User: A tyrosine near the N-terminus marks this site on a DUF6683 family protein from Halomonas desiderata. How do substitutions in a nanobody against it fare?

The target is: MASQFDELLRYNQMDPTDLADALTAYTVVMWLVANDRLDGQSDPARLKAVSEQIGPQFRAAPELRSLSPEQRAAEYERVAAMSLYGIAAYTAFEQKGDRSAKAELQAAAQESMQRVGWDLAALDITHRGFKPRR

The starting nanobody is: QVQLVESGGGSVQAGGSLRLSCAASGVTSGIILMGWFRQAPGKQREFVAAIIVGDGTTYYADSVKGRFTITRDNAKNTMYLQMDSLKPEDTAVYYCNALEGRRFYSGKKYWGQGTQVTVSS

Co-folded model of the target and the binder:
């Protein structure tokens, strides 16, 4: 789980020792799932813009700054597992042709992020990071 | 970098059972999803079953649900398909498949060489 996620972060020019980058990647995965874009093409400039926009917010968050090294490792493993599950489950539902299960996964991604203040359906990923969808 | 080898195919009478195996070797640490597809002569390859490597969640095509069971032995990097109550319509070459998940999307997929399953009426 963690080694696969480390490779995902490195492939996208993110730091696997940085929990903020892990949370950024998780947010991007949830957005791609929720907006039916997981099987699209990578745009490194847009991903870099998102990382520059939201990474500092995670690094500054008091809840994350107060974690012990053990708590950070546990949170990293949880985020890695949820990100990889999102990718695998989406792909499995596409392969099966199960539109209902895919829709449930997409709703779960939207609900989990909206609970912490992110309305994924209201956002686009642009060259300036996340922006309100018009 | 990942090799998949199927085994366990053969001929059986309708109503019989077979168990297929798919052994994965090479750089397998990046695999996040494994599954089975099948192809009958003159038809397109179709989905049969899948298993998520991380938590063991399984999915089945409607045509095999309740008759086939997919499992995985993590220690051996081997996936199995138990096929019960076989029908002539299940006759096909069965392929195992794996998805490498180190990208956000367009992950690399690997395919085995296939194993023949023949079900006589």
């Amino acid at each position: 789980m963690a080694s696969q996620f480390d490779e995902l972060l490195r492939y996208n020019q993110m730091d696997p020792t940085d929990l903020a980058d892990a949370l950024t990647a998780y947010t991007v995965v949830m957005w791609l799932v929720a907006n039916d874009r997981l099987d699209g093409q990578s745009d490194p400039a847009r991903l870099k813009a998102v990382s520059e926009q939201i990474g500092p917010q995670f690094r500054a968050a008091p809840e994350l700054r107060s974690l012990s090294p053990e708590q950070r490792a546990a949170e990293y493993e949880r985020v890695a597992a949820m990100s990889l599950y999102g990718i695998a489950a989406y792909t499995a539902f596409e392969q099966k042709g199960d539109r209902s299960a895919k829709a449930e996964l997409q709703a779960a991604a939207q609900e989990s992020m909206q609970r912490v203040g992110w309305d994924l359906a209201a956002l686009d990923i642009t060259h300036r990071g996340f922006k309100p969808r018009r | 970098q990942v090799q998949l080898v199927e085994s366990g195919g053969g001929s059986v009478q309708a109503g019989g059972s077979l168990r297929l195996s798919c052994a994965a070797s090479g750089v397998t640490s990046g695999i996040i999803l494994m599954g089975w597809f099948r192809q009958a002569p003159g038809k397109q390859r179709e989905f049969v079953a899948a298993i998520i490597v991380g938590d063991g969640t399984t999915y089945y095509a409607d045509s095999v649900k309740g008759r086939f069971t997919i499992t995985r032995d993590n220690a051996k990097n081997t996936m199995y398909l138990q096929m019960d109550s076989l029908k002539p319509e299940d006759t096909a070459v069965y392929y195992c498949n794996a998805l490498e998940g180190r990208r956000f999307y367009s992950g690399k997929k690997y395919w085995g060489q296939g194993t023949q399953v023949t079900v006589s009426s």

Model: That tyrosine is the target's Tyr11, on a mostly helical surface. All structures and effects here come from computation, not experiment. Numbering runs sequentially along each chain, and each variant is compared with the template, the best design so far.

User: What does Leu99 to Val in CDR3 do?

Model: It is predicted to improve binding greatly. Both side chains rest against target Thr91, so the contacts don't explain the gain, though the shorter valine may fit more easily. Val99 enters the template.

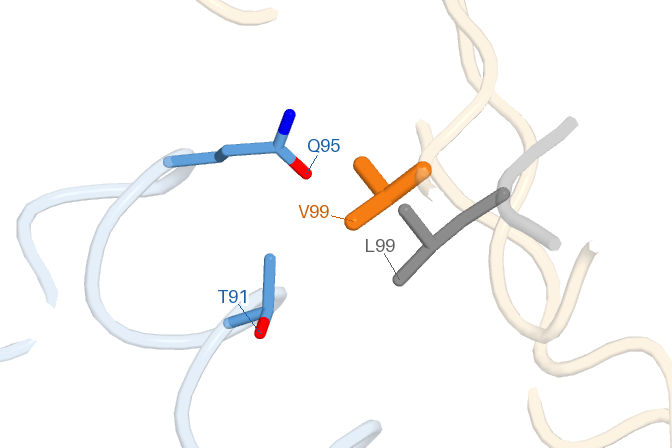
Leu99 to Val beside target Thr91 and Gln95, with the old side chain gray, the new orange and target residues blue. In every panel, a dashed line is a polar contact in that particular model; some don't hold up in repeat predictions, and the text doesn't count them.

User: And Arg103 to Gly with Tyr105 to Phe, both in CDR3?

Model: The pair is predicted to be neutral, so the template stays. Gly103 gives up arginine's hydrogen bond to target Tyr11. Phe105 keeps target Leu32 and Ser42 but loses Gly40, Gln41 and Leu47. Either these losses matter little or something offsets them.

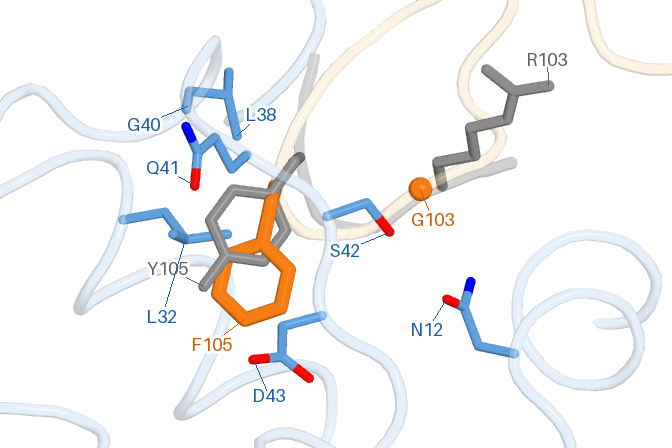
Arg103 to Gly and Tyr105 to Phe near target Asn12, Leu32 and Ser42.

User: What about Val99 back to Leu, with Gly101 to Leu in CDR3?

Model: Predicted binding is weaker. Leu101 reaches target Ile87, which glycine only grazes, while Leu99 still meets target Thr91. Undoing the valine substitution could account for the decline, so Leu101 cannot be judged separately.

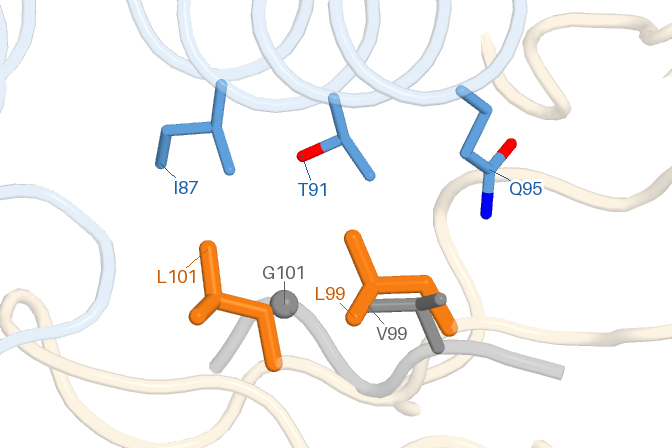
Val99 to Leu and Gly101 to Leu with target Ile87, Thr91 and Gln95.

User: How does Phe104 to Ser in CDR3 fare?

Model: It is predicted to impair binding. The ring occupies a largely hydrophobic pocket formed by target Leu8, Asn12, Met14, Ala25, Val28, Val29 and Leu47. Small, polar serine only brushes target Tyr11 and Asn12, and the vacated pocket probably outweighs a new salt bridge from binder Arg102 to target Glu7.

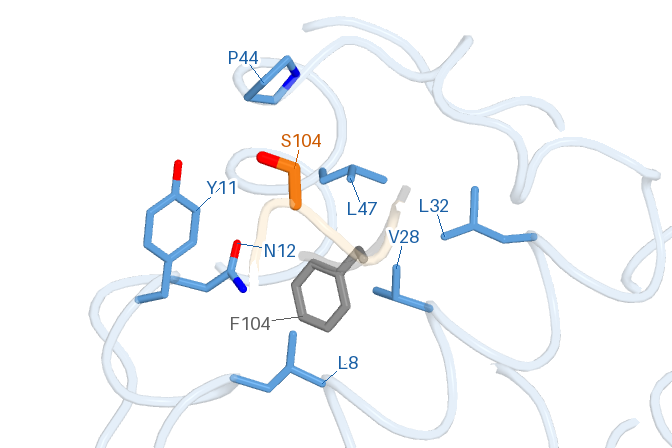
Phe104 to Ser among target Leu8, Tyr11, Asn12, Val28 and Leu47.

User: Suppose Ile32 to Lys in CDR1 accompanies Phe104 to Gly?

Model: This is predicted to be strongly deleterious, and no reliable complex emerges. Lysine puts a charge where isoleucine lies against target Ile87 and Ala88, while glycine has nothing to fill the pocket. Either could be responsible.

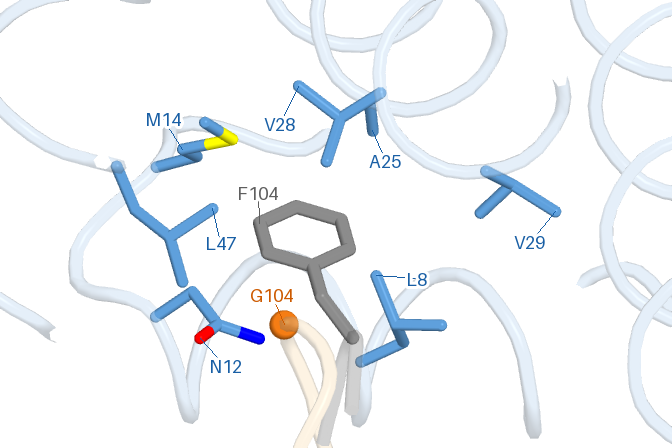
Phe104 to Gly, with the variant laid onto the template's pose, near target Leu8, Val28 and Leu47.

User: What about Tyr105 to Phe alone?

Model: Predicted binding is weaker. The ring keeps target Leu32 and Ser42 and adds Leu38, but leaves Gly40, Gln41 and Leu47. In this template the hydroxyl may help seat it against the polar loop, and Gly103 may have masked that cost earlier.

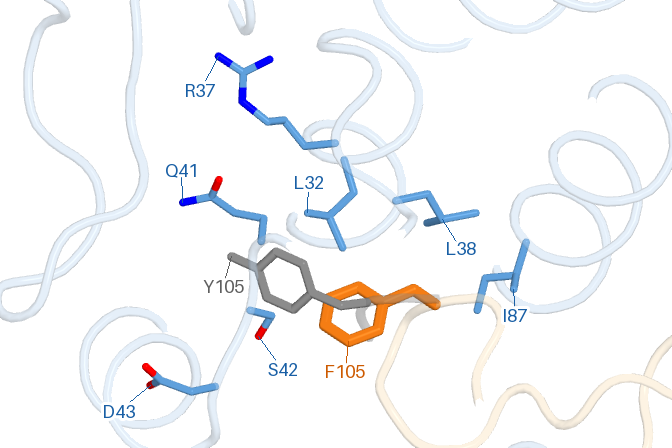
Tyr105 to Phe beside target Leu32, Leu38, Gln41 and Ser42.

User: And Ile52 to Thr in CDR2?

Model: Predicted binding is essentially unchanged, and Ile52 stays. Isoleucine touches target Tyr85 and Ala88, whereas threonine hardly reaches Ala88. An unfavorable approach between binder Lys65 and target Lys96 also disappears, which may compensate.

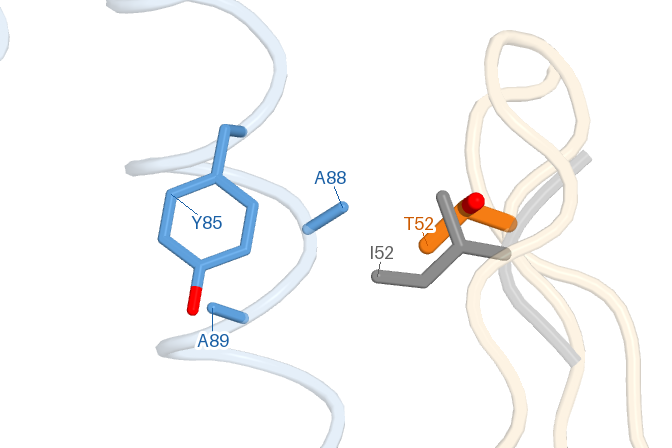
Ile52 to Thr facing target Tyr85, Ala88 and Ala89.

User: What follows from Gly30 to Lys in CDR1 with Phe104 to Lys?

Model: They are predicted to impair binding severely, leaving the docking uncertain. Gly30 only skims target Gln4 and Glu7. Burying a charge in the hydrophobic pocket at binder position 104 is the likelier problem, though the two effects aren't separated.

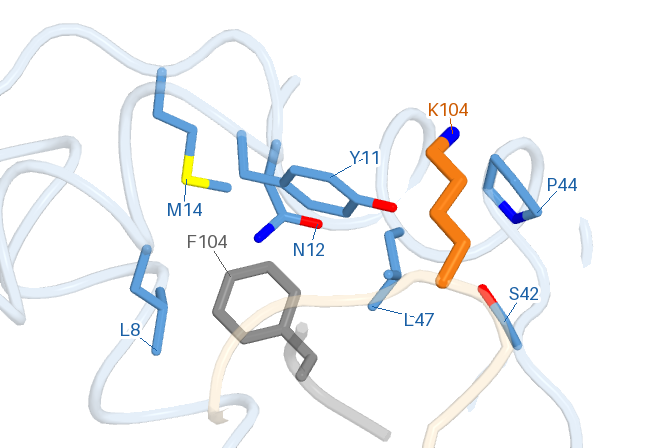
Phe104 to Lys, with the variant laid onto the template's pose, near target Leu8, Asn12 and Leu47.

User: How about Asn97 to Asp with Gly101 to Pro, in CDR3?

Model: Predicted binding is much weaker. Asp97 loses asparagine's hydrogen bond to target Gln95, and Pro101 makes only glancing contact with target Leu8 and Leu84. Binder Ser106 lets go of target Leu38 and Asp39, while binder Glu100 nears the like-charged target Glu7. Rigid proline may be reshaping the loop.

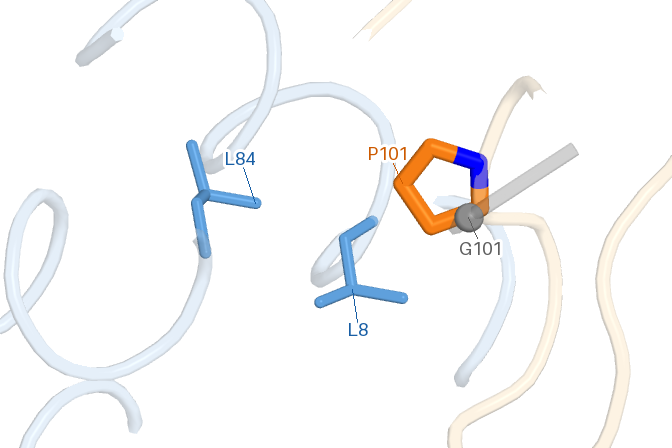
Gly101 to Pro near target Leu8 and Leu84.

User: And Leu33 to Pro in CDR1 with Tyr105 to Arg?

Model: The combination is predicted to be highly deleterious, with no dependable binding geometry. Leu33 normally covers target Thr91 and Ala92, and proline could distort the backbone there. Arginine also replaces the ring lying against target Leu32, so the cause is unresolved.

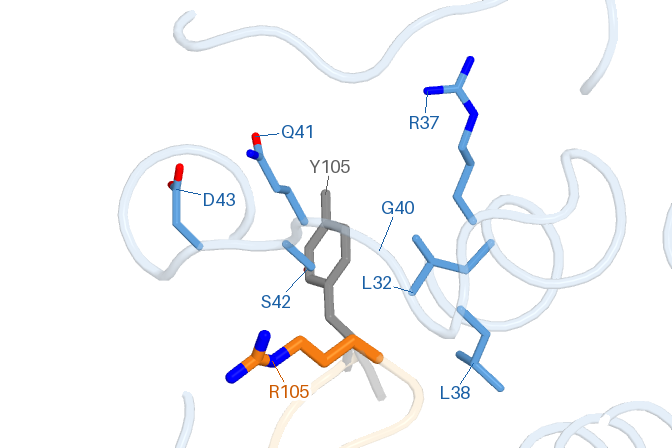
Tyr105 to Arg with target Leu32 and the loop from Arg37 to Asp43.

User: What if Tyr105 to Arg comes with Phe104 to His?

Model: Predicted binding is far weaker, and again the binder cannot be placed with confidence. The more polar histidine and the charged arginine plausibly suit the target's hydrophobic surface around Val28, Leu32 and Leu47 poorly.

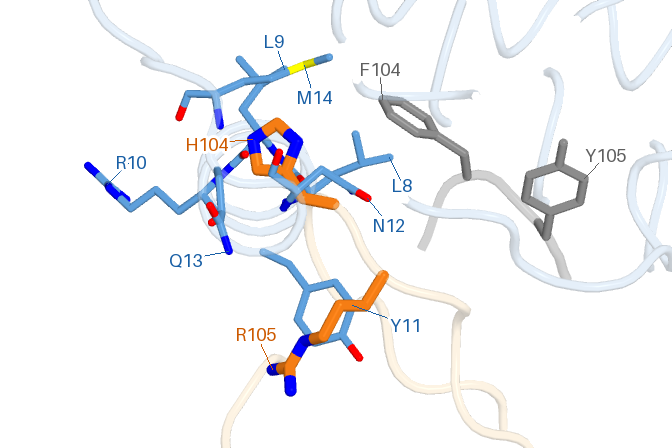
Phe104 to His and Tyr105 to Arg, with the variant laid onto the template's pose, near target Leu8 through Met14.

User: What do Arg102 to Ser and Ser106 to Gly do in CDR3?

Model: They are predicted to be neutral and aren't kept. Ser102 loses arginine's contact with target Tyr11 and the backbone hydrogen bond to Asn12. Gly106 loses target Asp39 but retains the backbone hydrogen bond to Leu38. Neither original side chain seems essential here.

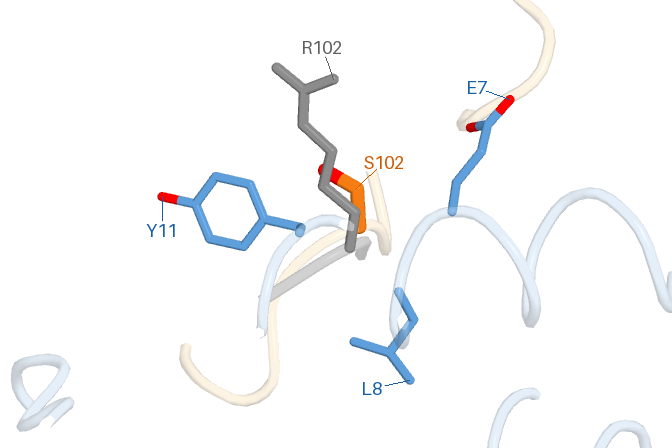
Arg102 to Ser beside target Glu7, Leu8 and Tyr11.

User: And Gly30 to Phe with Phe104 to Leu?

Model: This variant is predicted to improve binding and becomes the template. Phe30, like glycine, scarcely meets target Gln4 and Glu7. Leu104 holds target Leu8, Asn12, Val28 and Leu47, fewer partners than the ring has. The contacts don't explain the gain, but the pocket evidently accepts an aliphatic side chain.

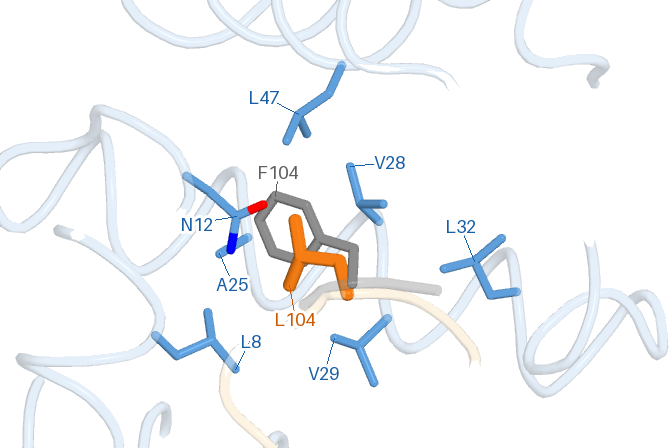
Phe104 to Leu among target Leu8, Asn12, Val28 and Leu47.

User: What about Gly101 to Arg with Gly107 to Ser, in CDR3?

Model: Predicted binding is stronger, and both are carried forward. The glycines offer little contact. Arg101 lies along target Leu38 and Ile87, hydrogen-bonds to the Leu38 backbone and forms a salt bridge with Asp39. Ser107 hydrogen-bonds to the same aspartate. Together they seem to complement this acidic loop, although binder Ser106 loses its backbone bond to it.

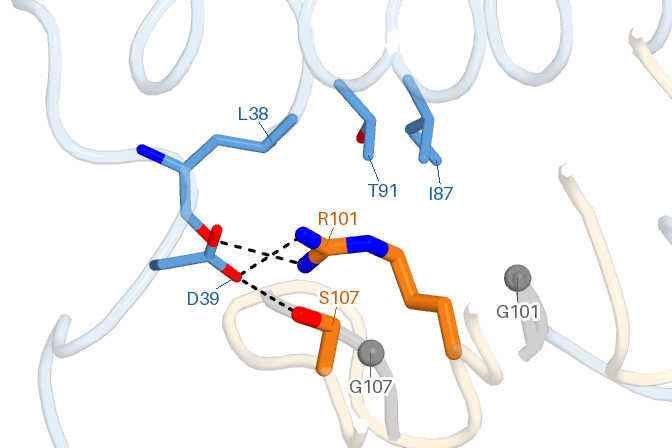
Gly101 to Arg and Gly107 to Ser with target Leu38, Asp39 and Ile87.

User: How does Tyr105 to Phe fare in this template?

Model: Here it is predicted to be neutral, and tyrosine stays. Tyrosine lies along target Gln41, Ser42 and Asp43, while phenylalanine turns toward Val28, Leu32, Arg46, Leu47 and Ile125. Both keep a backbone hydrogen bond to target Gly40. The new hydrophobic contacts may repay the lost polar surface this time.

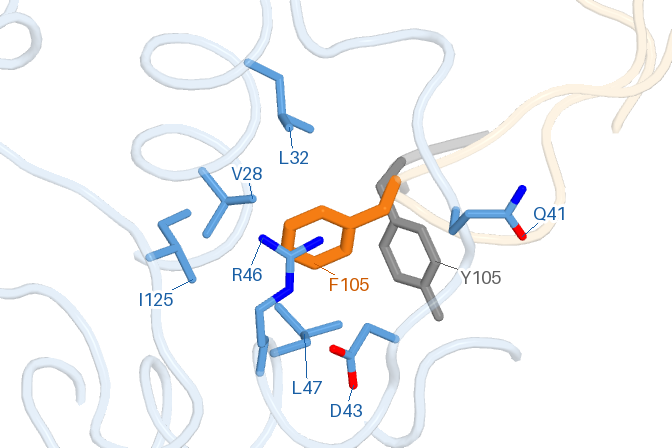
Tyr105 to Phe among target Val28, Leu32, Gln41, Leu47 and Ile125.

User: And Ser29 to Asp in CDR1 with Leu104 to Ser?

Model: They are predicted to impair binding sharply. Asp29 preserves the backbone hydrogen bond to target Gln4, but Ser104 abandons the pocket for target Tyr11, and binder Arg101 loses its bond to target Leu38. The empty pocket is the likelier cause, given the earlier serine variant.

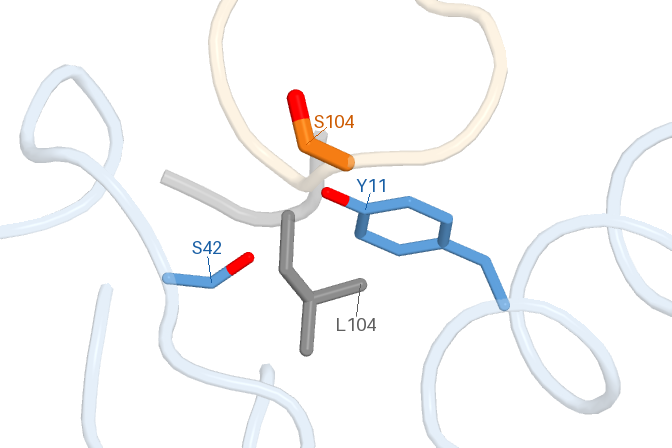
Leu104 to Ser, with the old binder laid onto the new pose, near target Tyr11 and Ser42.

User: What about Phe30 to Met with Arg103 to His?

Model: The pair is predicted to be beneficial and joins the template. Phe30 sits against target Glu7 and Tyr11, whereas flexible methionine stretches across Gln4, Glu7 and Leu8. His103 keeps arginine's contact with target Tyr11 and adds a hydrogen bond to Ser42. Binder Arg102 gains a salt bridge with target Glu7, while Arg101's salt bridge and Ser107's hydrogen bond to target Asp39 are lost. Neither substitution can take sole credit.

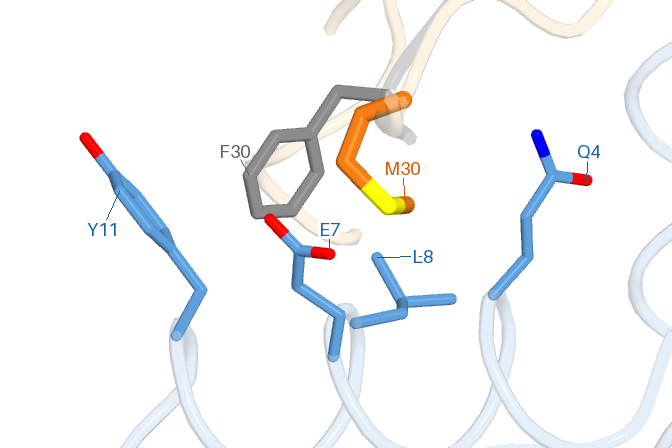
Phe30 to Met along target Gln4, Glu7, Leu8 and Tyr11.

User: And His103 to Ala?

Model: Predicted binding is about the same, so histidine remains. Alanine loses the hydrogen bond to target Ser42 and only brushes Tyr11. Those contacts appear dispensable, which hints that Met30 matters more in the preceding pair.

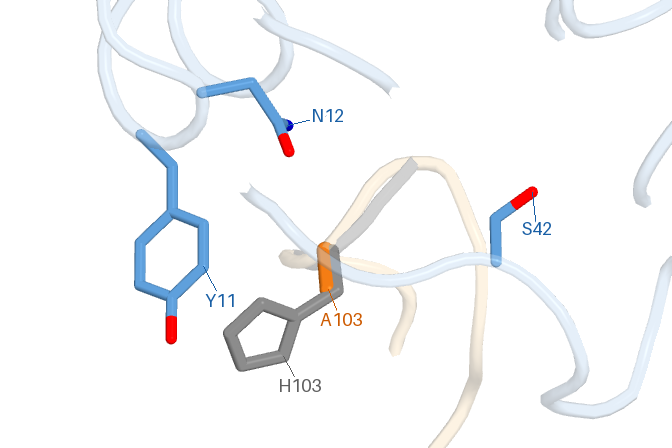
His103 to Ala near target Tyr11, Asn12 and Ser42.

User: Which design is best overall?

Model: The one carrying Met30, Val99, Arg101, His103, Leu104 and Ser107. Its predicted binding is far stronger than the starting nanobody's, with a confidently modelled interface.

Its sequence is: QVQLVESGGGSVQAGGSLRLSCAASGVTSMIILMGWFRQAPGKQREFVAAIIVGDGTTYYADSVKGRFTITRDNAKNTMYLQMDSLKPEDTAVYYCNAVERRHLYSSKKYWGQGTQVTVSS

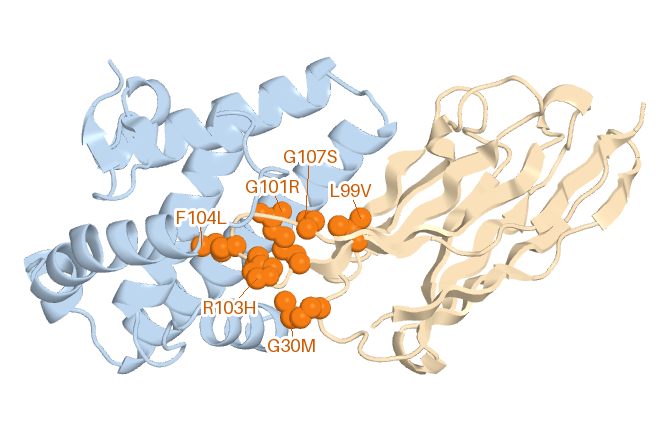
The final complex, with the target pale blue, the binder pale orange and side chains that differ from the start as orange spheres.

User: What does this target want from a binder?

Model: The predictions favor a sizeable hydrophobic side chain, leucine or phenylalanine, at binder position 104, filling the pocket around target Leu8, Val28 and Leu47. They favor valine over leucine at 99, against target Thr91, and an aromatic ring at 105, where tyrosine is the safer choice. Arg101 with Ser107 suits the target loop at Leu38, and Met30 with His103 suits its N-terminal helix, though each is supported only as a pair.

Binder Ile32 and Leu33 cover the target helix from Ile87 to Ala92, and Asn97 bonds to target Gln95, so these seem worth keeping. Binder positions 52, 102, 103 and 106 tolerate smaller residues. The predictions disfavor small or polar residues at 104. With less certainty, because the substitutions come in pairs, they also disfavor new charges at 32, 97, 104 or 105 and proline at 33 or 101.